Biochemist: The target is the septum formation inhibitor Maf from Flavobacteriales: MLITADTIVWFNNSALGKPKNRNEAVNMIKYLSNNSHEVISSVCISTNKTQTIINESTKVYFEKLSDNDTTYYASNYDVLDRAGSYGIQDYIGYLGISRIDGCYNNVLGFPTSLFCKTINKMKL

The starting minibinder is: QELKVEIPLILPGSSSGSRRPASSSLELPKDGSNLKKLVEKARRDAKEHYGDDESDIDRYVTIVEAILLILLPAMNN

Predicted starting complex, target first:
Amino acid sequence: MLITADTIVWFNNSALGKPKNRNEAVNMIKYLSNNSHEVISSVCISTNKTQTIINESTKVYFEKLSDNDTTYYASNYDVLDRAGSYGIQDYIGYLGISRIDGCYNNVLGFPTSLFCKTINKMKL
Amino acid sequence: QELKVEIPLILPGSSSGSRRPASSSLELPKDGSNLKKLVEKARRDAKEHYGDDESDIDRYVTIVEAILLILLPAMNN
Repeated sequence: MLITADTIVWFNNSALGKPKNRNEAVNMIKYLSNNSHEVISSVCISTNKTQTIINESTKVYFEKLSDNDTTYYASNYDVLDRAGSYGIQDYIGYLGISRIDGCYNNVLGFPTSLFCKTINKMKL
Repeated sequence: QELKVEIPLILPGSSSGSRRPASSSLELPKDGSNLKKLVEKARRDAKEHYGDDESDIDRYVTIVEAILLILLPAMNN
């Protein structure tokens, strides 16, 4: 079995990519601040016999973030490899994410609940 | 009987060409007898890839363990 996955941050009708530098990360987090966005994952499950594709969206709500908190996070965390410049599991998640509608693990990068439902319908 | 599972070390935000593709390759027996050993292997593979980024290491290991725990019952149905 081969598992492949990709996750995007969808906001204002566009996908947010990875920041090029820490200044772009600050601006991207300010852009998401006091707003909601979607985290959308696509997973491909490939076996000898079948290929199954699943998609899941989770809505994430940011509080208004101070400039100091945003700058501290973007300067001290590994944000450059992350779409939307953040990880929910990090410091910014403790301070700034007030609500999610959907799967938490989908925001981490893998829709475990939908994966479970999909696997249970498959013959392995 | 066992299931070979390949789980990519680069999960979210991979929108453009990565430097090197990397994965954790795990062989899951139907009885789950080596599950802890597989999770430990996944942690070693993540440590090699992410270095001192404990946040991304822990995230990856959590996802791998969840995948294995989902697959194990399904192999026995």

Structural biologist: Every structure and outcome here comes from computational prediction, with nothing measured at the bench.

Biochemist: What happens with Leu11 to Asn in a binder loop, plus Arg59 to Phe in its second helix?

Structural biologist: This mutant is predicted to diminish binding sharply. Phe59 still touches target Leu108 but cannot make arginine's hydrogen bond to its backbone. Asn11 loses leucine's faint contacts, and binder Ser55 loses its hydrogen bonds to target Gln89 and Asp90. Either edit could be responsible.

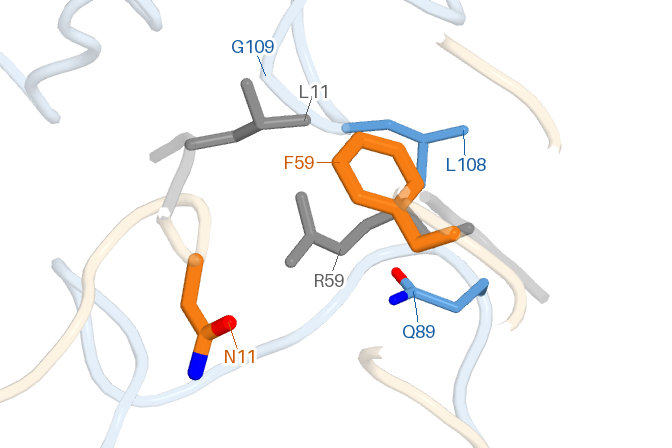
Arg59 to Phe and Leu11 to Asn, with old side chains gray, new ones orange, and target Gln89, Leu108 and Gly109 blue. Here and below, any dashes link polar atoms that lie close in one sampled model; some don't hold up in repeat predictions, and the text doesn't count them.

Biochemist: And Arg20 to Lys?

Structural biologist: Predicted binding is about the same. Neither side chain at this loop position makes lasting contact with the target.

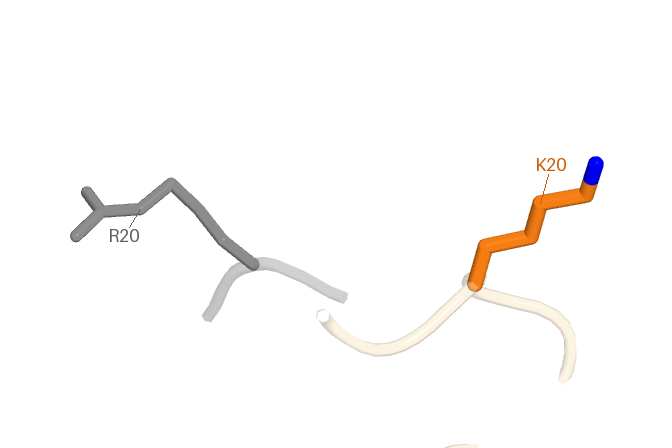
Arg20 to Lys, with the old binder overlaid on the new pose and no target residue nearby.

Biochemist: What about Gly13 to Tyr, in the loop?

Structural biologist: It leaves predicted binding essentially unchanged. Glycine's backbone hydrogen bond with target Thr7 gives way to a glancing contact, suggesting that this bond is dispensable.

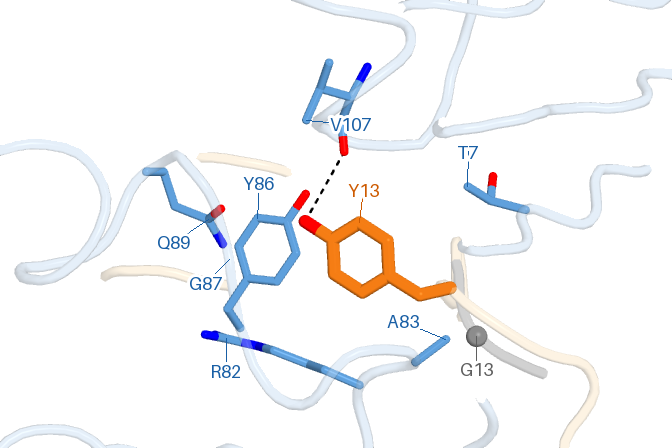
Gly13 to Tyr, with target residues including Thr7, Arg82 and Tyr86.

Biochemist: How does Ile63 to Trp fare in the second helix?

Structural biologist: It is predicted to diminish binding. Tryptophan keeps isoleucine's contacts with target Leu108 and Phe110 and reaches Asn105, but the binder shifts, gaining loop hydrogen bonds while losing those from its Ser55. The ring may be too bulky for the original fit.

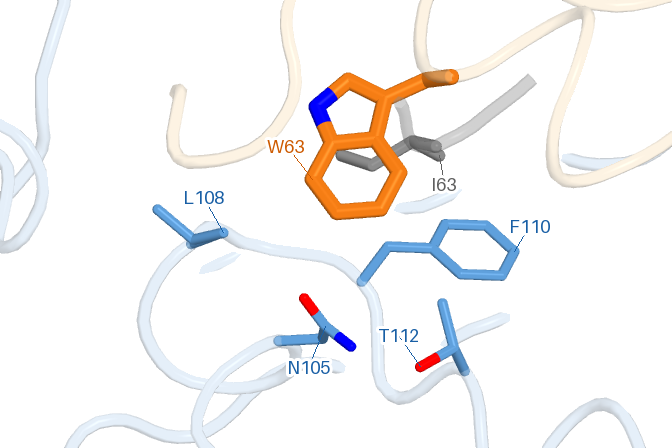
Ile63 to Trp beside target Asn105, Leu108, Phe110 and Thr112.

Biochemist: Suppose Glu6 to Met, in the first strand, accompanies Ile63 to Phe?

Structural biologist: Binding is predicted to diminish greatly, and the binder cannot be placed reliably. Originally, its Glu6 pairs through the backbone with target Met1 and Ile3, which methionine could in principle also do. Crowding at position 63 is plausible, though unproven.

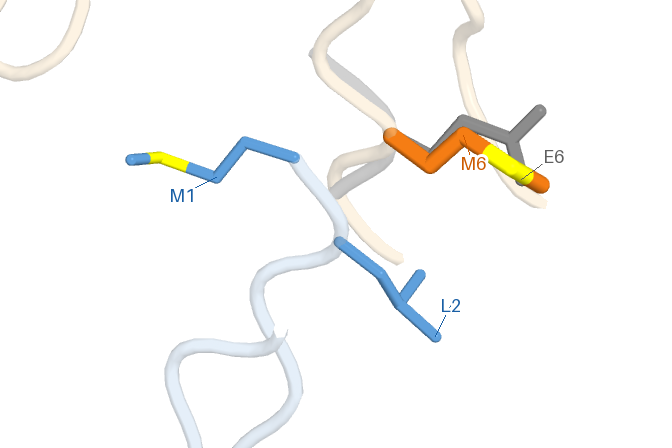
Glu6 to Met beside target Met1 and Leu2.

Biochemist: What of Ser14 to Asp in the loop, with Leu71 to Lys in the second helix?

Structural biologist: Together they are predicted to diminish binding severely, leaving the pose uncertain. Ser14 only grazes target Asp6 and Lys18, whereas Leu71 rests against target Met1, Phe115 and Ile119. A charge on that hydrophobic patch is probably costly, although the aspartate may contribute.

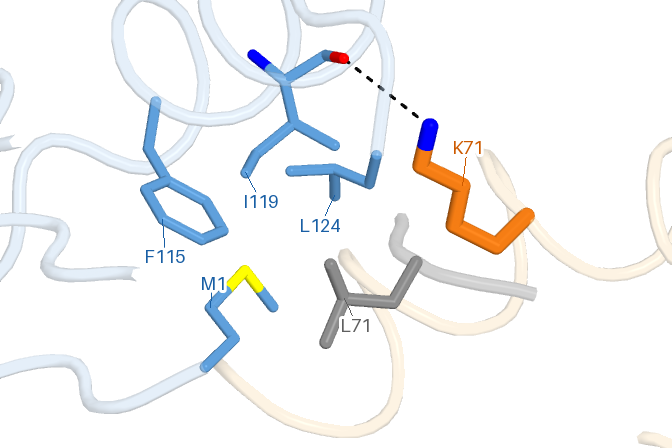
Leu71 to Lys with target Met1, Phe115, Ile119 and Leu124.

Biochemist: How about Pro12 to Ser in the loop, with Ala74 to Leu in the second helix?

Structural biologist: That mutant is predicted to diminish binding. Serine keeps proline's contact with target Thr7 but loses Gly109, while leucine settles against target Ile119 and Leu124, which alanine hardly reaches. Target Ile3 also trades binder Ile67 for Val5. A more flexible loop or added bulk on the helix could explain the loss.

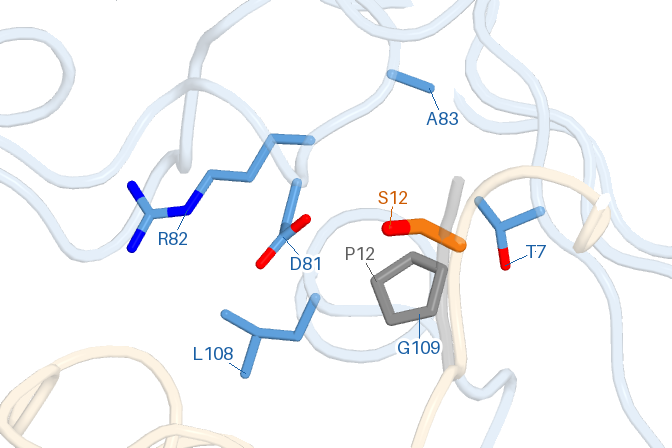
Pro12 to Ser with target residues including Thr7, Leu108 and Gly109.

Biochemist: And Ser55 to Leu with Ile63 to Tyr, both in that helix?

Structural biologist: The pair is predicted to diminish binding sharply, with no trustworthy pose. Leucine lacks the hydroxyl for serine's hydrogen bonds to target Gln89 and Asp90, while tyrosine may crowd target Leu108 and Phe110.

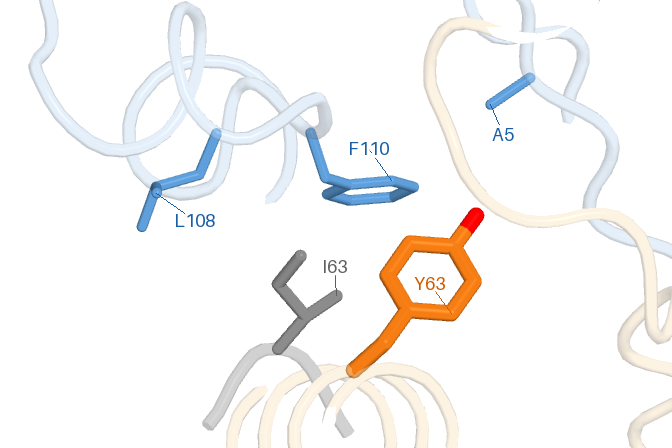
Ile63 to Tyr with target Ala5, Leu108 and Phe110.

Biochemist: What comes of Glu6 to Lys together with Leu71 to Gln?

Structural biologist: They are predicted to diminish binding greatly, and the binder's placement becomes unreliable. Polar glutamine probably suits leucine's hydrophobic patch poorly, but reversing the charge on the paired strand could matter too.

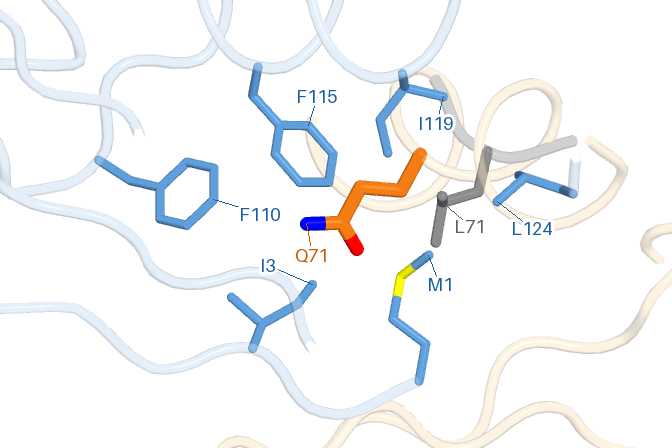
Leu71 to Gln, overlaid on the earlier pose, with target residues including Met1, Phe115 and Ile119.

Biochemist: And Leu3 to Met, in the first strand?

Structural biologist: Predicted binding holds steady. Methionine keeps the contact with target Met1 and adds Leu124, without evident benefit.

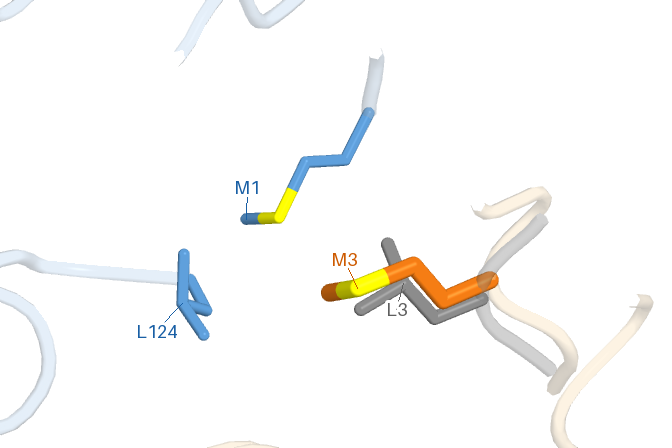
Leu3 to Met beside target Met1 and Leu124.

Biochemist: What about Ile63 to Val with Ile67 to Val, one helical turn apart?

Structural biologist: Shortening both is predicted to diminish binding. Each still touches target Phe110, but position 63 loses target Leu108 and position 67 loses target Ile3. Valine, one carbon smaller, probably covers this hydrophobic surface less well.

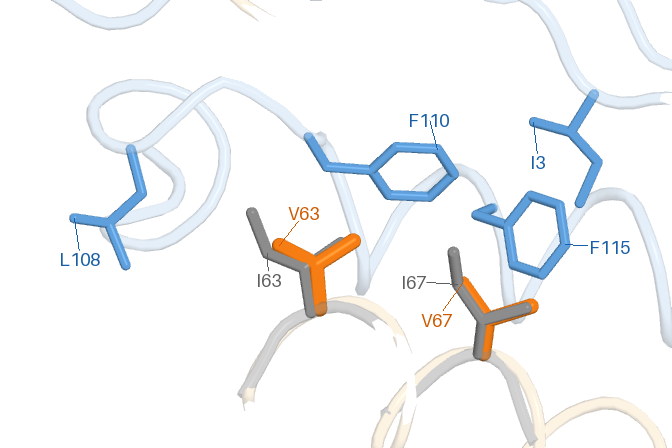
Ile63 to Val and Ile67 to Val with target Ile3, Leu108, Phe110 and Phe115.

Biochemist: How does Pro12 to Leu fare with Glu27 to Val, in the second strand?

Structural biologist: This mutant is predicted to boost binding, and replaces the starting sequence as the best design so far. Leucine keeps target Thr7 and Gly109 and adds hydrophobic Leu108. Binder Pro8 now meets target Ile3, while binder Leu3 leaves target Met1. Position 27 has no lasting contact either way, so leucine is the likelier cause, though the edits are not separated.

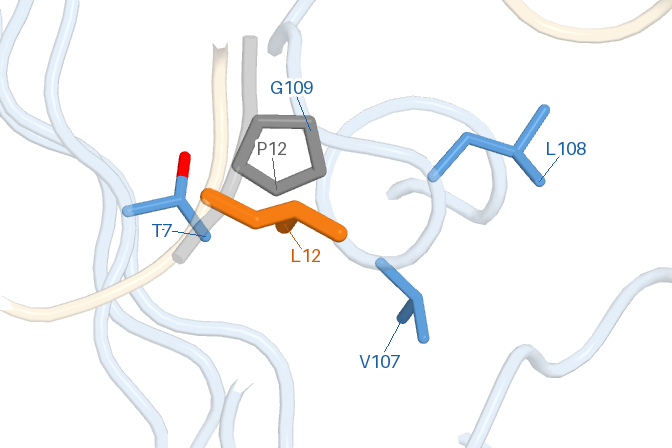
Pro12 to Leu with target Thr7, Val107, Leu108 and Gly109.

Biochemist: On that design, what about Pro8 to Arg in the first strand and Asp53 to Ser in a loop?

Structural biologist: They are predicted to boost binding, and both join the best design so far. Where proline simply touches target Ile3, Arg8 makes backbone hydrogen bonds with Ile3 and Ala5 and lies against Leu2 and Thr4. Binder Ile10 also pairs with target Ala5, and binder Leu9 meets target Phe110. Proline lacks a backbone NH, so removing it probably lets the strand pairing extend. Ser53 gives up a salt bridge with target Arg82 but removes a negative charge beside target Asp78, which may also help.

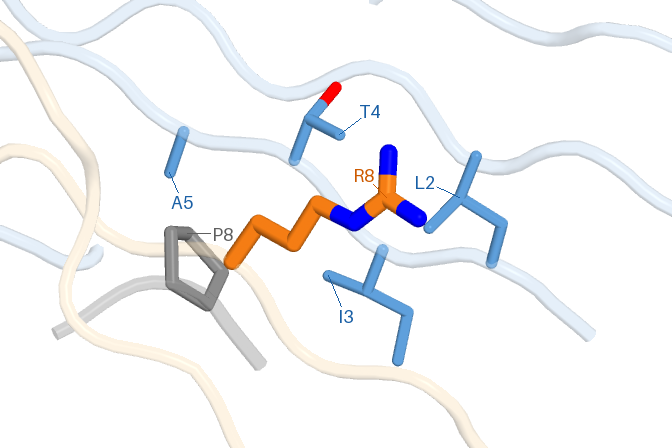
Pro8 to Arg alongside target Leu2, Ile3, Thr4 and Ala5.

Biochemist: And Arg59 to Ala with Ala74 to Ile?

Structural biologist: Binding is predicted to diminish. Ala59 still touches target Leu108 and removes a positive charge near target Arg82, while Ile74 adds target Ile119 and Asn120. Binder Arg19 loses its salt bridge with target Asp6 and sits near positive Lys18. These contacts offer no clear explanation.

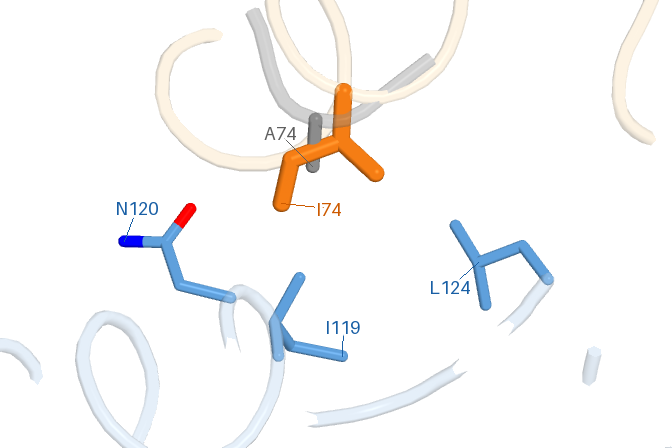
Ala74 to Ile with target Ile119, Asn120 and Leu124.

Biochemist: What does Arg19 to Gln do in the loop?

Structural biologist: It makes little difference to predicted binding. A hydrogen bond to target Lys18 replaces the salt bridge with target Asp6, so that bridge seems replaceable.

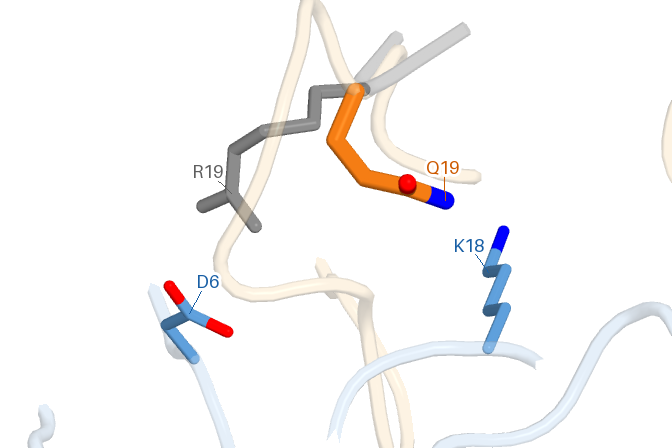
Arg19 to Gln with target Asp6 and Lys18.

Biochemist: And Ile70 to Ser, in the second helix?

Structural biologist: This single edit is predicted to diminish binding. Isoleucine spans target Thr112, Phe115, Cys116 and Ile119, whereas small, polar serine reaches only Phe115 and Cys116. Binder Ala66 and Ala74 pick up the lost partners, apparently without making up for the missing hydrophobic bulk.

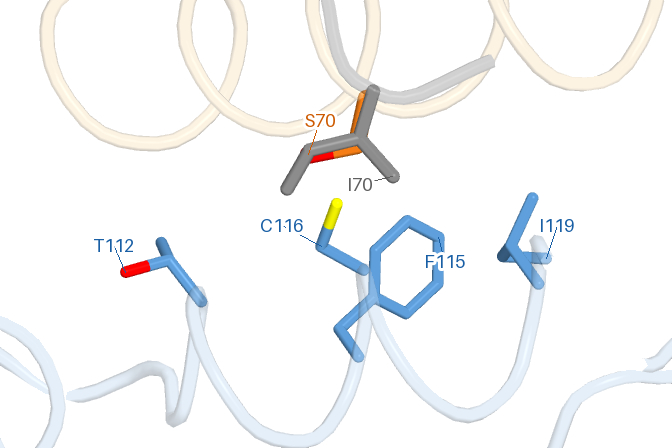
Ile70 to Ser with target Thr112, Phe115, Cys116 and Ile119.

Biochemist: What happens with Leu12 to Pro, restoring the original residue?

Structural biologist: It is predicted to boost binding, and becomes the best design so far. In the design carrying Arg8 and Ser53, Leu12 sits against target Lys18, Asp81 and Arg82, with a backbone hydrogen bond to Ala83. Proline returns to target Thr7 and Gly109. Its rigidity may suit the loop once the strand pairing is longer, so the preference here seems to depend on context.

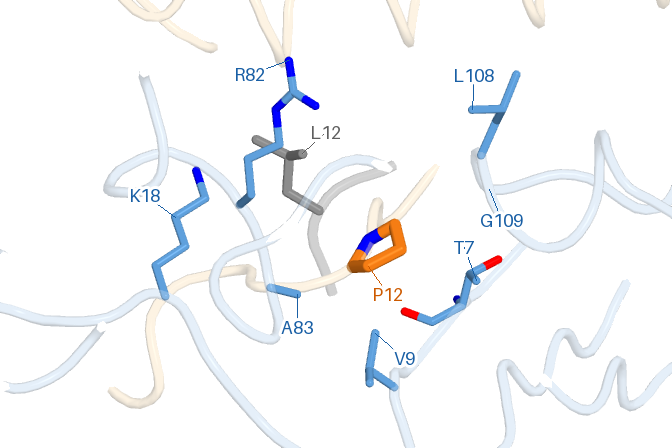
Leu12 to Pro with target residues including Thr7, Lys18, Arg82 and Gly109.

Biochemist: How about Asp56 to His, in the second helix?

Structural biologist: Predicted binding stays about level, and aspartate remains. Histidine exchanges a salt bridge with target Lys18 for contact with target Asp81 and a hydrogen bond to its backbone, perhaps an even trade.

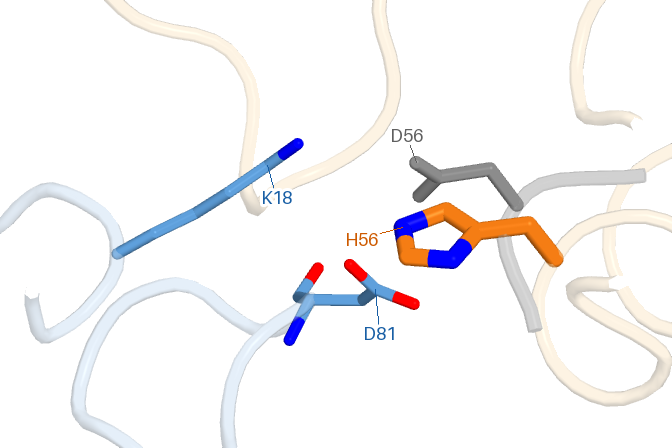
Asp56 to His with target Lys18 and Asp81.

Biochemist: And Pro12 to Met with Ser53 to Glu?

Structural biologist: The combination is predicted to diminish binding. Methionine leaves target Thr7 and Gly109 for a backbone hydrogen bond with Ala83, and glutamate brings negative charge close to target Asp78 and Asp81. Either the altered loop or the repulsion could account for it.

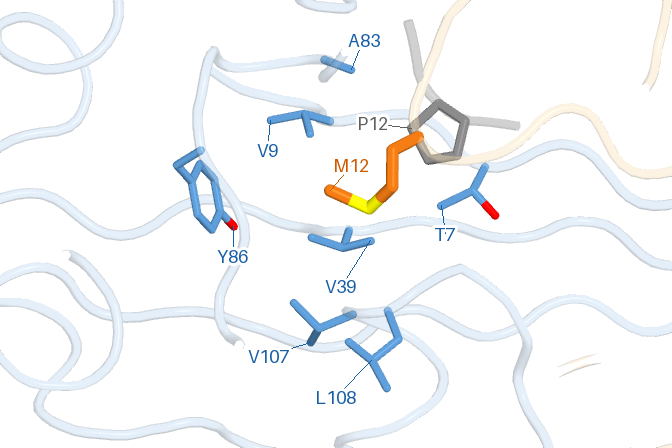
Pro12 to Met with target residues including Thr7, Ala83 and Leu108.

Biochemist: Which design is best overall?

Structural biologist: The one carrying Pro8 to Arg, Glu27 to Val and Asp53 to Ser, with proline back at position 12: QELKVEIRLILPGSSSGSRRPASSSLVLPKDGSNLKKLVEKARRDAKEHYGDSESDIDRYVTIVEAILLILLPAMNN

Together these edits are predicted to boost binding greatly over the start, with a confidently modelled interface.

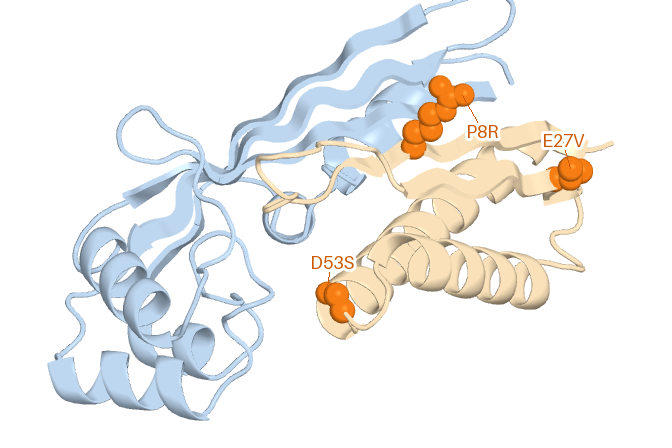
The whole final complex, with the target pale blue, the binder pale orange, and Arg8, Val27 and Ser53 as orange spheres.

Biochemist: So what does this target want from a binder?

Structural biologist: The predictions favor a strand whose positions 4, 6, 8 and 10 pair through the backbone with target Met1, Ile3, Ala5 and Thr7, followed by a loop proline at 12. They also favor an aliphatic helix face, with binder Ile63, Ile67, Ile70 and Leu71 covering the patch around target Phe110, Phe115 and Ile119. Binder Ser55, Arg59 and Ala74 seem worth keeping, with a neutral residue at 53, although that evidence comes from paired edits.

They disfavor aromatic rings at 63, shortening 63 and 67 together, and a small polar residue at 70. Less certainly, they argue against polar or charged residues at 71, proline within the pairing strand, and negative charge beside target Asp78 and Asp81.